Nanobody design against a sucrose-phosphatase C-terminal domain-containing protein

The target is a sucrose-phosphatase C-terminal domain-containing protein from a Chloroflexota bacterium.

Target sequence: MNMSERVNREIGELHQFFEDWFLGKLPQTKEAFARFSSHMAEDFHIIPPSGAIISREELINNLWNAHNNTDAEFKIWVENIQVYVRPSFIYATYEEWQRRDGETTVRLSTAIFQEIEGAANQLQWLHVHETWMKP

Starting nanobody, numbered sequentially along the chain: QVQLQESGGGLVQAGGSLRLSCAASGRSLRNADMGWYRQAPGKERELVATIVDPFLKLYADSVRGRFTIARDNAKNTVYLQMNSLNPEDTAVYYCNAVLYDYEAGGDLDYWGQGTQVTVSS

Structure prediction before any mutation:
């Protein structure tokens, strides 16, 4: 599996994890949550469209507490993944689509990765930055 | 347009609790960033708690562990549960909502009128 295929798989699988987690389709256990938590670098940060800078610790705590935290329709998926391989890191851009109680939103996301032994797809997330995009 | 109505402020003894509510009207805020800010006399308005990315709750260090933000989408309302209050929490508390406007290409900010919280020693 080439790097582009591994990155596509990692982005897709993690967003499927988010969907399953928010819908309560996974048990709320450290083992199930590890699909997310073990793939985040210790110094990982995400910047959502609001511009807030969210640490790994904040994200983990919030995602843990968001288990089964949707009352109705929720779907999250990705489209138009582009992968860029560099000597010391990989980055990708993609569209993160969400359908939530009859409303659709789209974010244009940039993710930065490095290779890591023993993890699924052998990729670790270093950083994510997102902006709003018109659906 | 969106209108925000705060309630639940008042006078409370140190160590006590209050629950602030912010009811929104005009449109659903399910996908908005919603939060609480406060402003003490002579100070700049500061973030207290916010819900961004509908699932992510962020807190100022000074309130972490004591305050809890929650959203009830069915009632189009955001709450701030304030426990273990101390005099430094005395301020006017403002509700804020931020929606992205794709047509204008920018954020729309809405603010409530504020509600006074006074914590006596």
């Amino acid at each position: 599996m080439n790097m582009s295929e591994r990155v596509n798989r990692e982005i897709g699988e993690l967003h499927q994890f988010f969907e399953d987690w928010f819908l309560g389709k996974l048990p709320q256990t450290k083992e199930a949550f590890a699909r997310f938590s073990s793939h985040m670098a210790e110094d990982f940060h995400i910047i959502p469209p609001s511009g807030a800078i969210i640490s790994r610790e904040e994200l983990i705590n919030n995602l843990w507490n968001a288990h089964n935290n949707t009352d109705a329709e929720f779907k999250i998926w990705v489209e138009n993944i582009q992968v860029y391989v560099r000597p010391s890191f990989i980055y990708a851009t993609y569209e993160e689509w969400q359908r939530r109680d009859g409303e659709t939103t789209v974010r244009l996301s940039t993710a930065i990765f490095q290779e890591i032994e023993g993890a699924a797809n052998q990729l670790q997330w270093l950083h994510v930055h997102e902006t709003w995009m018109k659906p | 347009q969106v209108q925000l109505q705060e309630s639940g402020g008042g006078l409370v003894q140190a160590g006590g609790s209050l629950r602030l509510s912010c009811a929104a009207s005009g449109r659903s805020l399910r996908n908005a960033d919603m939060g609480w800010y406060r402003q003490a006399p002579g100070k700049e308005r500061e973030l207290v708690a916010t819900i961004v990315d509908p699932f992510l709750k962020l807190y100022a260090d000074s309130v972490r562990g004591r305050f809890t933000i929650a959203r009830d989408n069915a009632k189009n309302t955001v709450y701030l549960q304030m426990n273990s209050l101390n005099p430094e929490d005395t301020a006017v508390y403002y509700c804020n909502a931020v929606l992205y406007d794709y047509e204008a290409g920018g954020d729309l900010d809405y603010w409530g009128q504020g509600t006074q919280v006074t914590v006596s020693s």

All structures and binding effects described here are computed estimates that have not been tested experimentally.

1. Leu58Phe changes a CDR2 residue that rests against the target's Ile54. Predicted binding is much weaker than for the parent, here the starting design. The variant has no reliable modeled placement, possibly because a rigid ring fits poorly where the branched leucine sits.

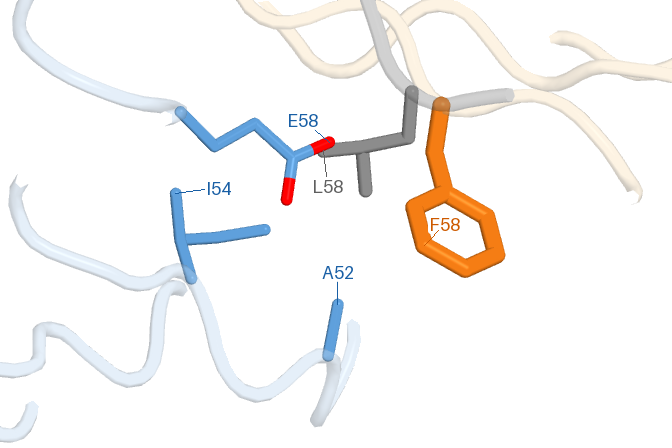
Leu58Phe, with the old side chain in gray, the new one in orange and target Ala52, Ile54 and Glu58 in blue. In every panel, a dashed line is a polar contact in that particular model; the text counts only contacts that most of the models share.

2. Tyr102Arg replaces a CDR3 ring lying along target Met133, Lys134 and Pro135. The variant underperforms badly in silico, and its binding mode is uncertain. Arginine probably sacrifices ring packing while bringing positive charge near that lysine.

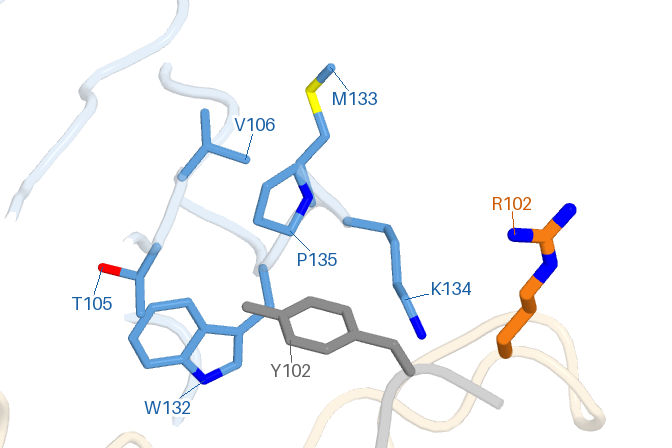
Tyr102Arg with target Trp132, Met133, Lys134 and Pro135.

3. Tyr100Ser, also in CDR3, alters the residue that contacts target Trp132. The predicted effect is strongly negative. No dependable complex emerges, and serine is likely too small to cover the tryptophan as tyrosine does.

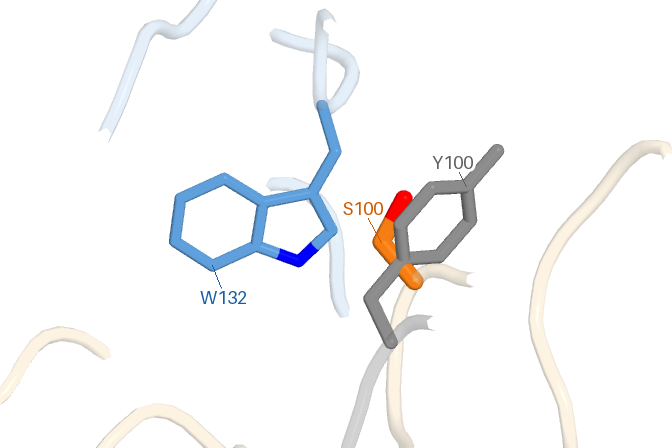
Tyr100Ser beside target Trp132.

4. Phe55Gln exchanges a CDR2 side chain that touches target Phe22 and Ala66. It is predicted to weaken binding greatly. The variant cannot be positioned with confidence, plausibly because a polar amide is a poor partner for this nonpolar patch.

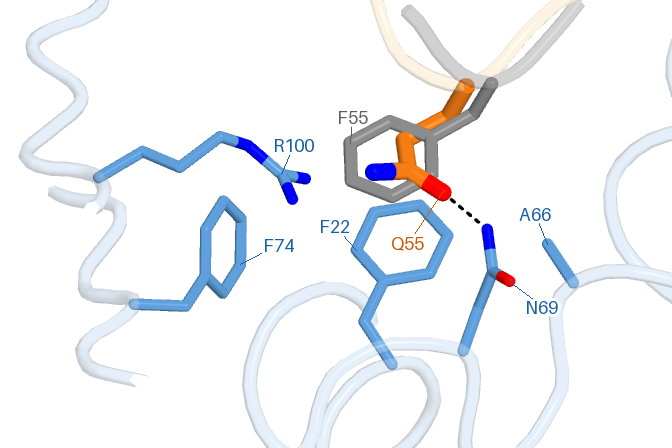
Phe55Gln with target Phe22, Ala66 and Phe74.

5. Tyr102Lys returns to the ring beside target Met133, Lys134 and Pro135. The mutation is predicted to be very harmful, again leaving the placement unresolved. As with arginine, a flexible, positively charged chain seems unable to stand in for the flat ring.

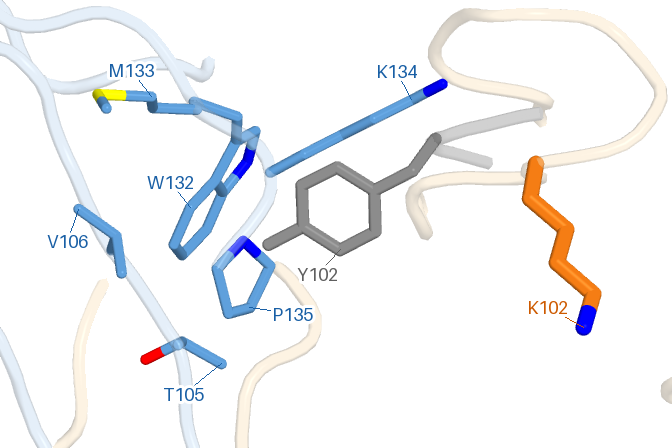
Tyr102Lys with target Met133, Lys134 and Pro135.

6. Phe55Met offers a flexible nonpolar side chain in place of the ring touching target Phe22 and Ala66. Predicted binding is far weaker, with no trustworthy model of the complex. Taken with the glutamine variant, this suggests that the site needs aromatic shape as well as hydrophobicity.

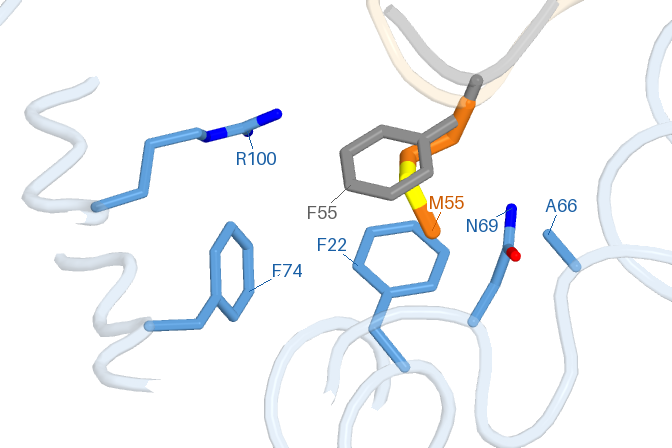
Phe55Met with target Phe22, Ala66 and Phe74.

7. Asn31Arg changes a CDR1 residue that hydrogen-bonds to target Glu103. It is predicted to be harmless but brings no gain, so the parent stays. Arginine trades that bond for contact with target Thr105. Elsewhere, binder Val52 reaches target Pro48, and binder Asp53 is no longer close to the like-charged target Glu130. These gains and losses may cancel.

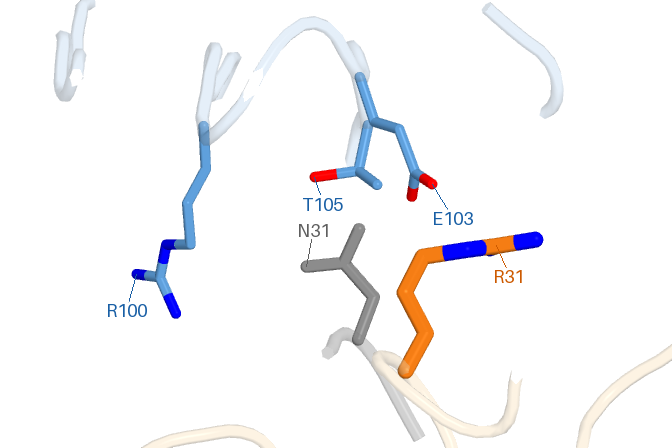
Asn31Arg with target Arg100, Glu103 and Thr105.

8. Asn31Lys tries another positive side chain in place of the same hydrogen-bond partner of target Glu103. This variant underperforms in silico. Lysine forms a salt bridge with Glu103 and touches target Thr105, and the shifts at binder Val52 and Asp53 recur, but binder Arg30 loses its packing against target Asp101. That loss may contribute, though the contacts do not clearly explain why lysine trails arginine.

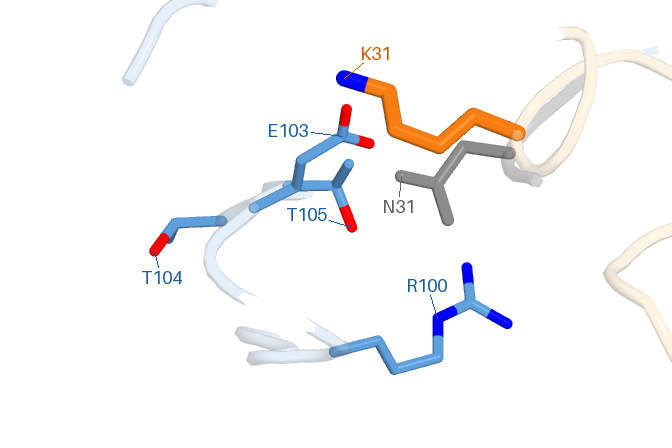
Asn31Lys with target Arg100, Glu103 and Thr105.

9. Leu56Ala shortens a CDR2 side chain that meets target Ile54 and Asn62. The predicted effect is sharply negative, and the nanobody's position becomes uncertain. A methyl group probably leaves too much of this surface uncovered.

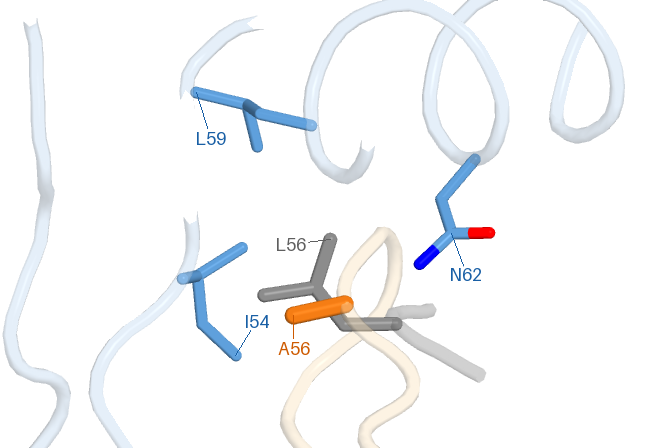
Leu56Ala with target Ile54, Leu59 and Asn62.

10. Val52Ile adds a carbon to a CDR2 residue in contact with target Ser50. Predicted binding is stronger, and this variant becomes the parent. Isoleucine only grazes target Pro48, Ser50 and Ala52. It may fill the space beside this loop better, but such light contacts do not fully account for the gain.

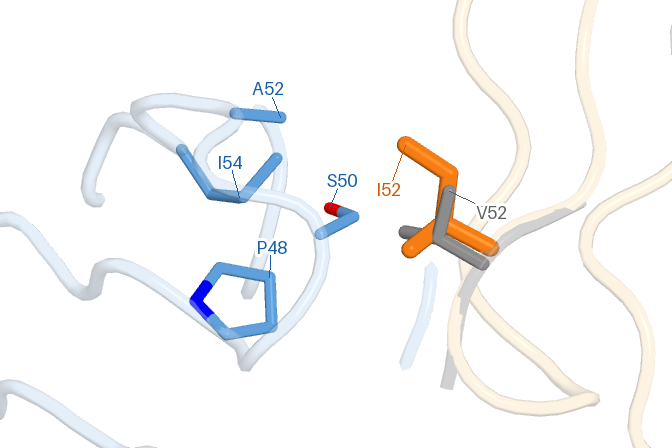
Val52Ile with target Pro48, Ser50 and Ala52.

11. Arg30Ser replaces a CDR1 arginine that, in the new parent, forms salt bridges with target Asp71 and Asp101. The mutation is predicted to be helpful and is carried forward. Serine gives up the bridges but still touches Asp101. Surface salt bridges often barely repay the cost of shedding water and immobilizing a long side chain, so a compact residue may suit this spot better.

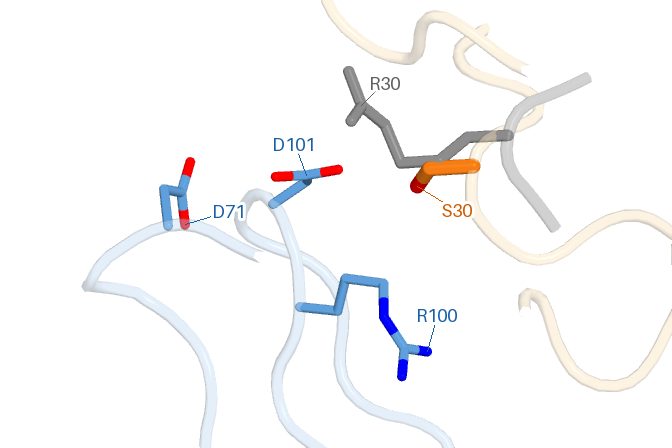
Arg30Ser with target Asp71, Arg100 and Asp101.

12. Ser30Tyr puts a ring where serine touches target Asp101. Predicted binding is weaker, so serine remains. Tyrosine lies against target Arg100 and hydrogen-bonds to it, while binder Asn31 loses its own hydrogen bond to that arginine. The bulky ring may be displacing a useful neighboring interaction, consistent with a preference for a small residue here.

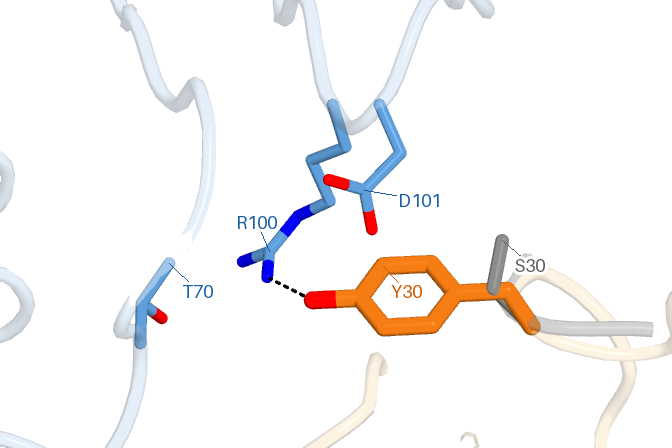
Ser30Tyr with target Thr70, Arg100 and Asp101.

13. Pro54Phe changes a CDR2 proline that contacts target Arg100. The variant outperforms the parent in silico and takes its place. The ring keeps that contact and reaches target Phe22 and Phe74. Binder Ser30 also gains a backbone hydrogen bond to target Arg100, and binder Asn31 settles against target Glu103. Phenylalanine likely fills an aromatic site that proline is too short to reach.

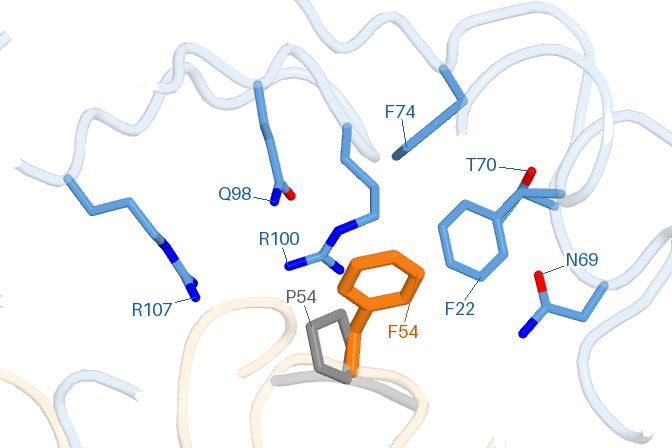
Pro54Phe with target Phe22, Phe74 and Arg100.

14. Phe54Trp enlarges the ring that meets target Phe22, Phe74 and Arg100. The predicted effect is neutral, and phenylalanine is kept. Tryptophan preserves those contacts, adds target Thr70 and hydrogen-bonds to target Gln98. Binder Asp53 gains contact with target Pro48, while binder Asn31 loses its packing against target Glu103. The site appears to accept either ring without rewarding extra size.

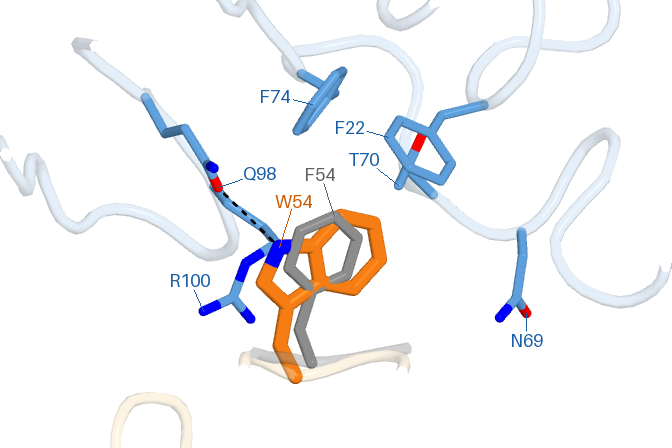
Phe54Trp with target Phe22, Thr70, Phe74, Gln98 and Arg100.

15. Leu58Pro revisits the CDR2 leucine resting on target Ile54. It is predicted to weaken binding and is set aside. Proline loses that contact and only brushes target Glu58. With both proline and phenylalanine falling short, leucine's reach and shape seem to matter.

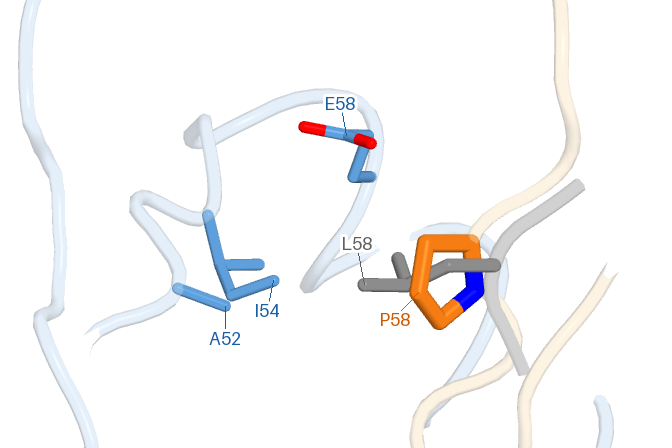
Leu58Pro with target Ala52, Ile54 and Glu58.

16. Tyr102Glu substitutes an acid for the ring along target Met133, Lys134 and Pro135. The predicted effect is negative, leaving the parent unchanged. Glutamate retains only the Lys134 contact. Since side chains of either charge do worse than tyrosine, broad ring packing is probably what this stretch of the target favors.

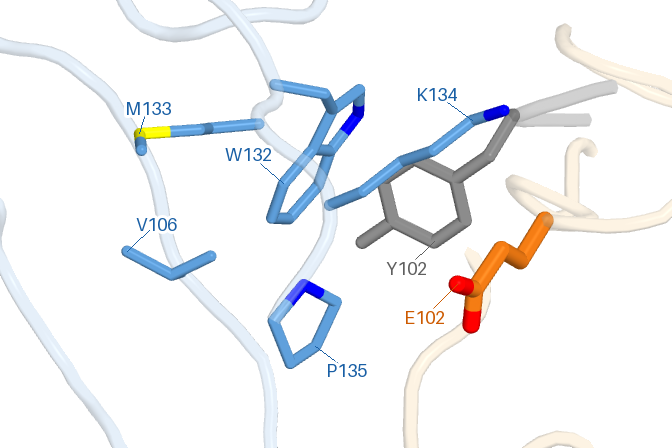
Tyr102Glu with target Met133, Lys134 and Pro135.

The best design overall is Arg30Ser/Val52Ile/Pro54Phe, which has a confidently modeled interface and far outperforms the starting nanobody in silico.

Final sequence: QVQLQESGGGLVQAGGSLRLSCAASGRSLSNADMGWYRQAPGKERELVATIIDFFLKLYADSVRGRFTIARDNAKNTVYLQMNSLNPEDTAVYYCNAVLYDYEAGGDLDYWGQGTQVTVSS

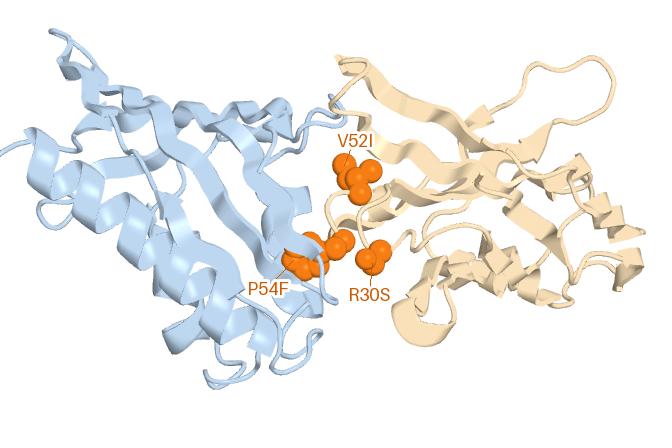
The final complex, with the target in pale blue, the binder in pale orange and side chains that differ from the start as orange spheres.

The predictions favor an aromatic and hydrophobic core in CDR2. Binder position 54 takes phenylalanine or tryptophan against target Phe22, Phe74 and Arg100. Binder Phe55 spans target Phe22, Leu59, Asn62, Leu63 and Ala66, and binder Leu56 and Leu58 cover target Ile54. Isoleucine is preferred to valine at binder position 52, despite little direct contact. In CDR3, the predictions favor keeping Tyr100 against target Trp132 and Tyr102 along target Met133 to Pro135.

In CDR1, they favor a small Ser30 beside target Asp101, with Asn31 hydrogen-bonding to target Arg100 and Glu103. Other modeled polar links, none probed by mutation, join binder Asp53 to target Arg107, the binder Lys57 backbone to target Asn62, and binder framework Asn73 to target Asp101.

The predictions argue against shrinking binder residue 56 or 100, removing the ring at 55, placing charge at 102, putting phenylalanine or proline at 58, or adding bulk at 30. They also give no reason to chase salt bridges from CDR1, since adding one at 31 lowers predicted binding and giving up those at 30 raises it.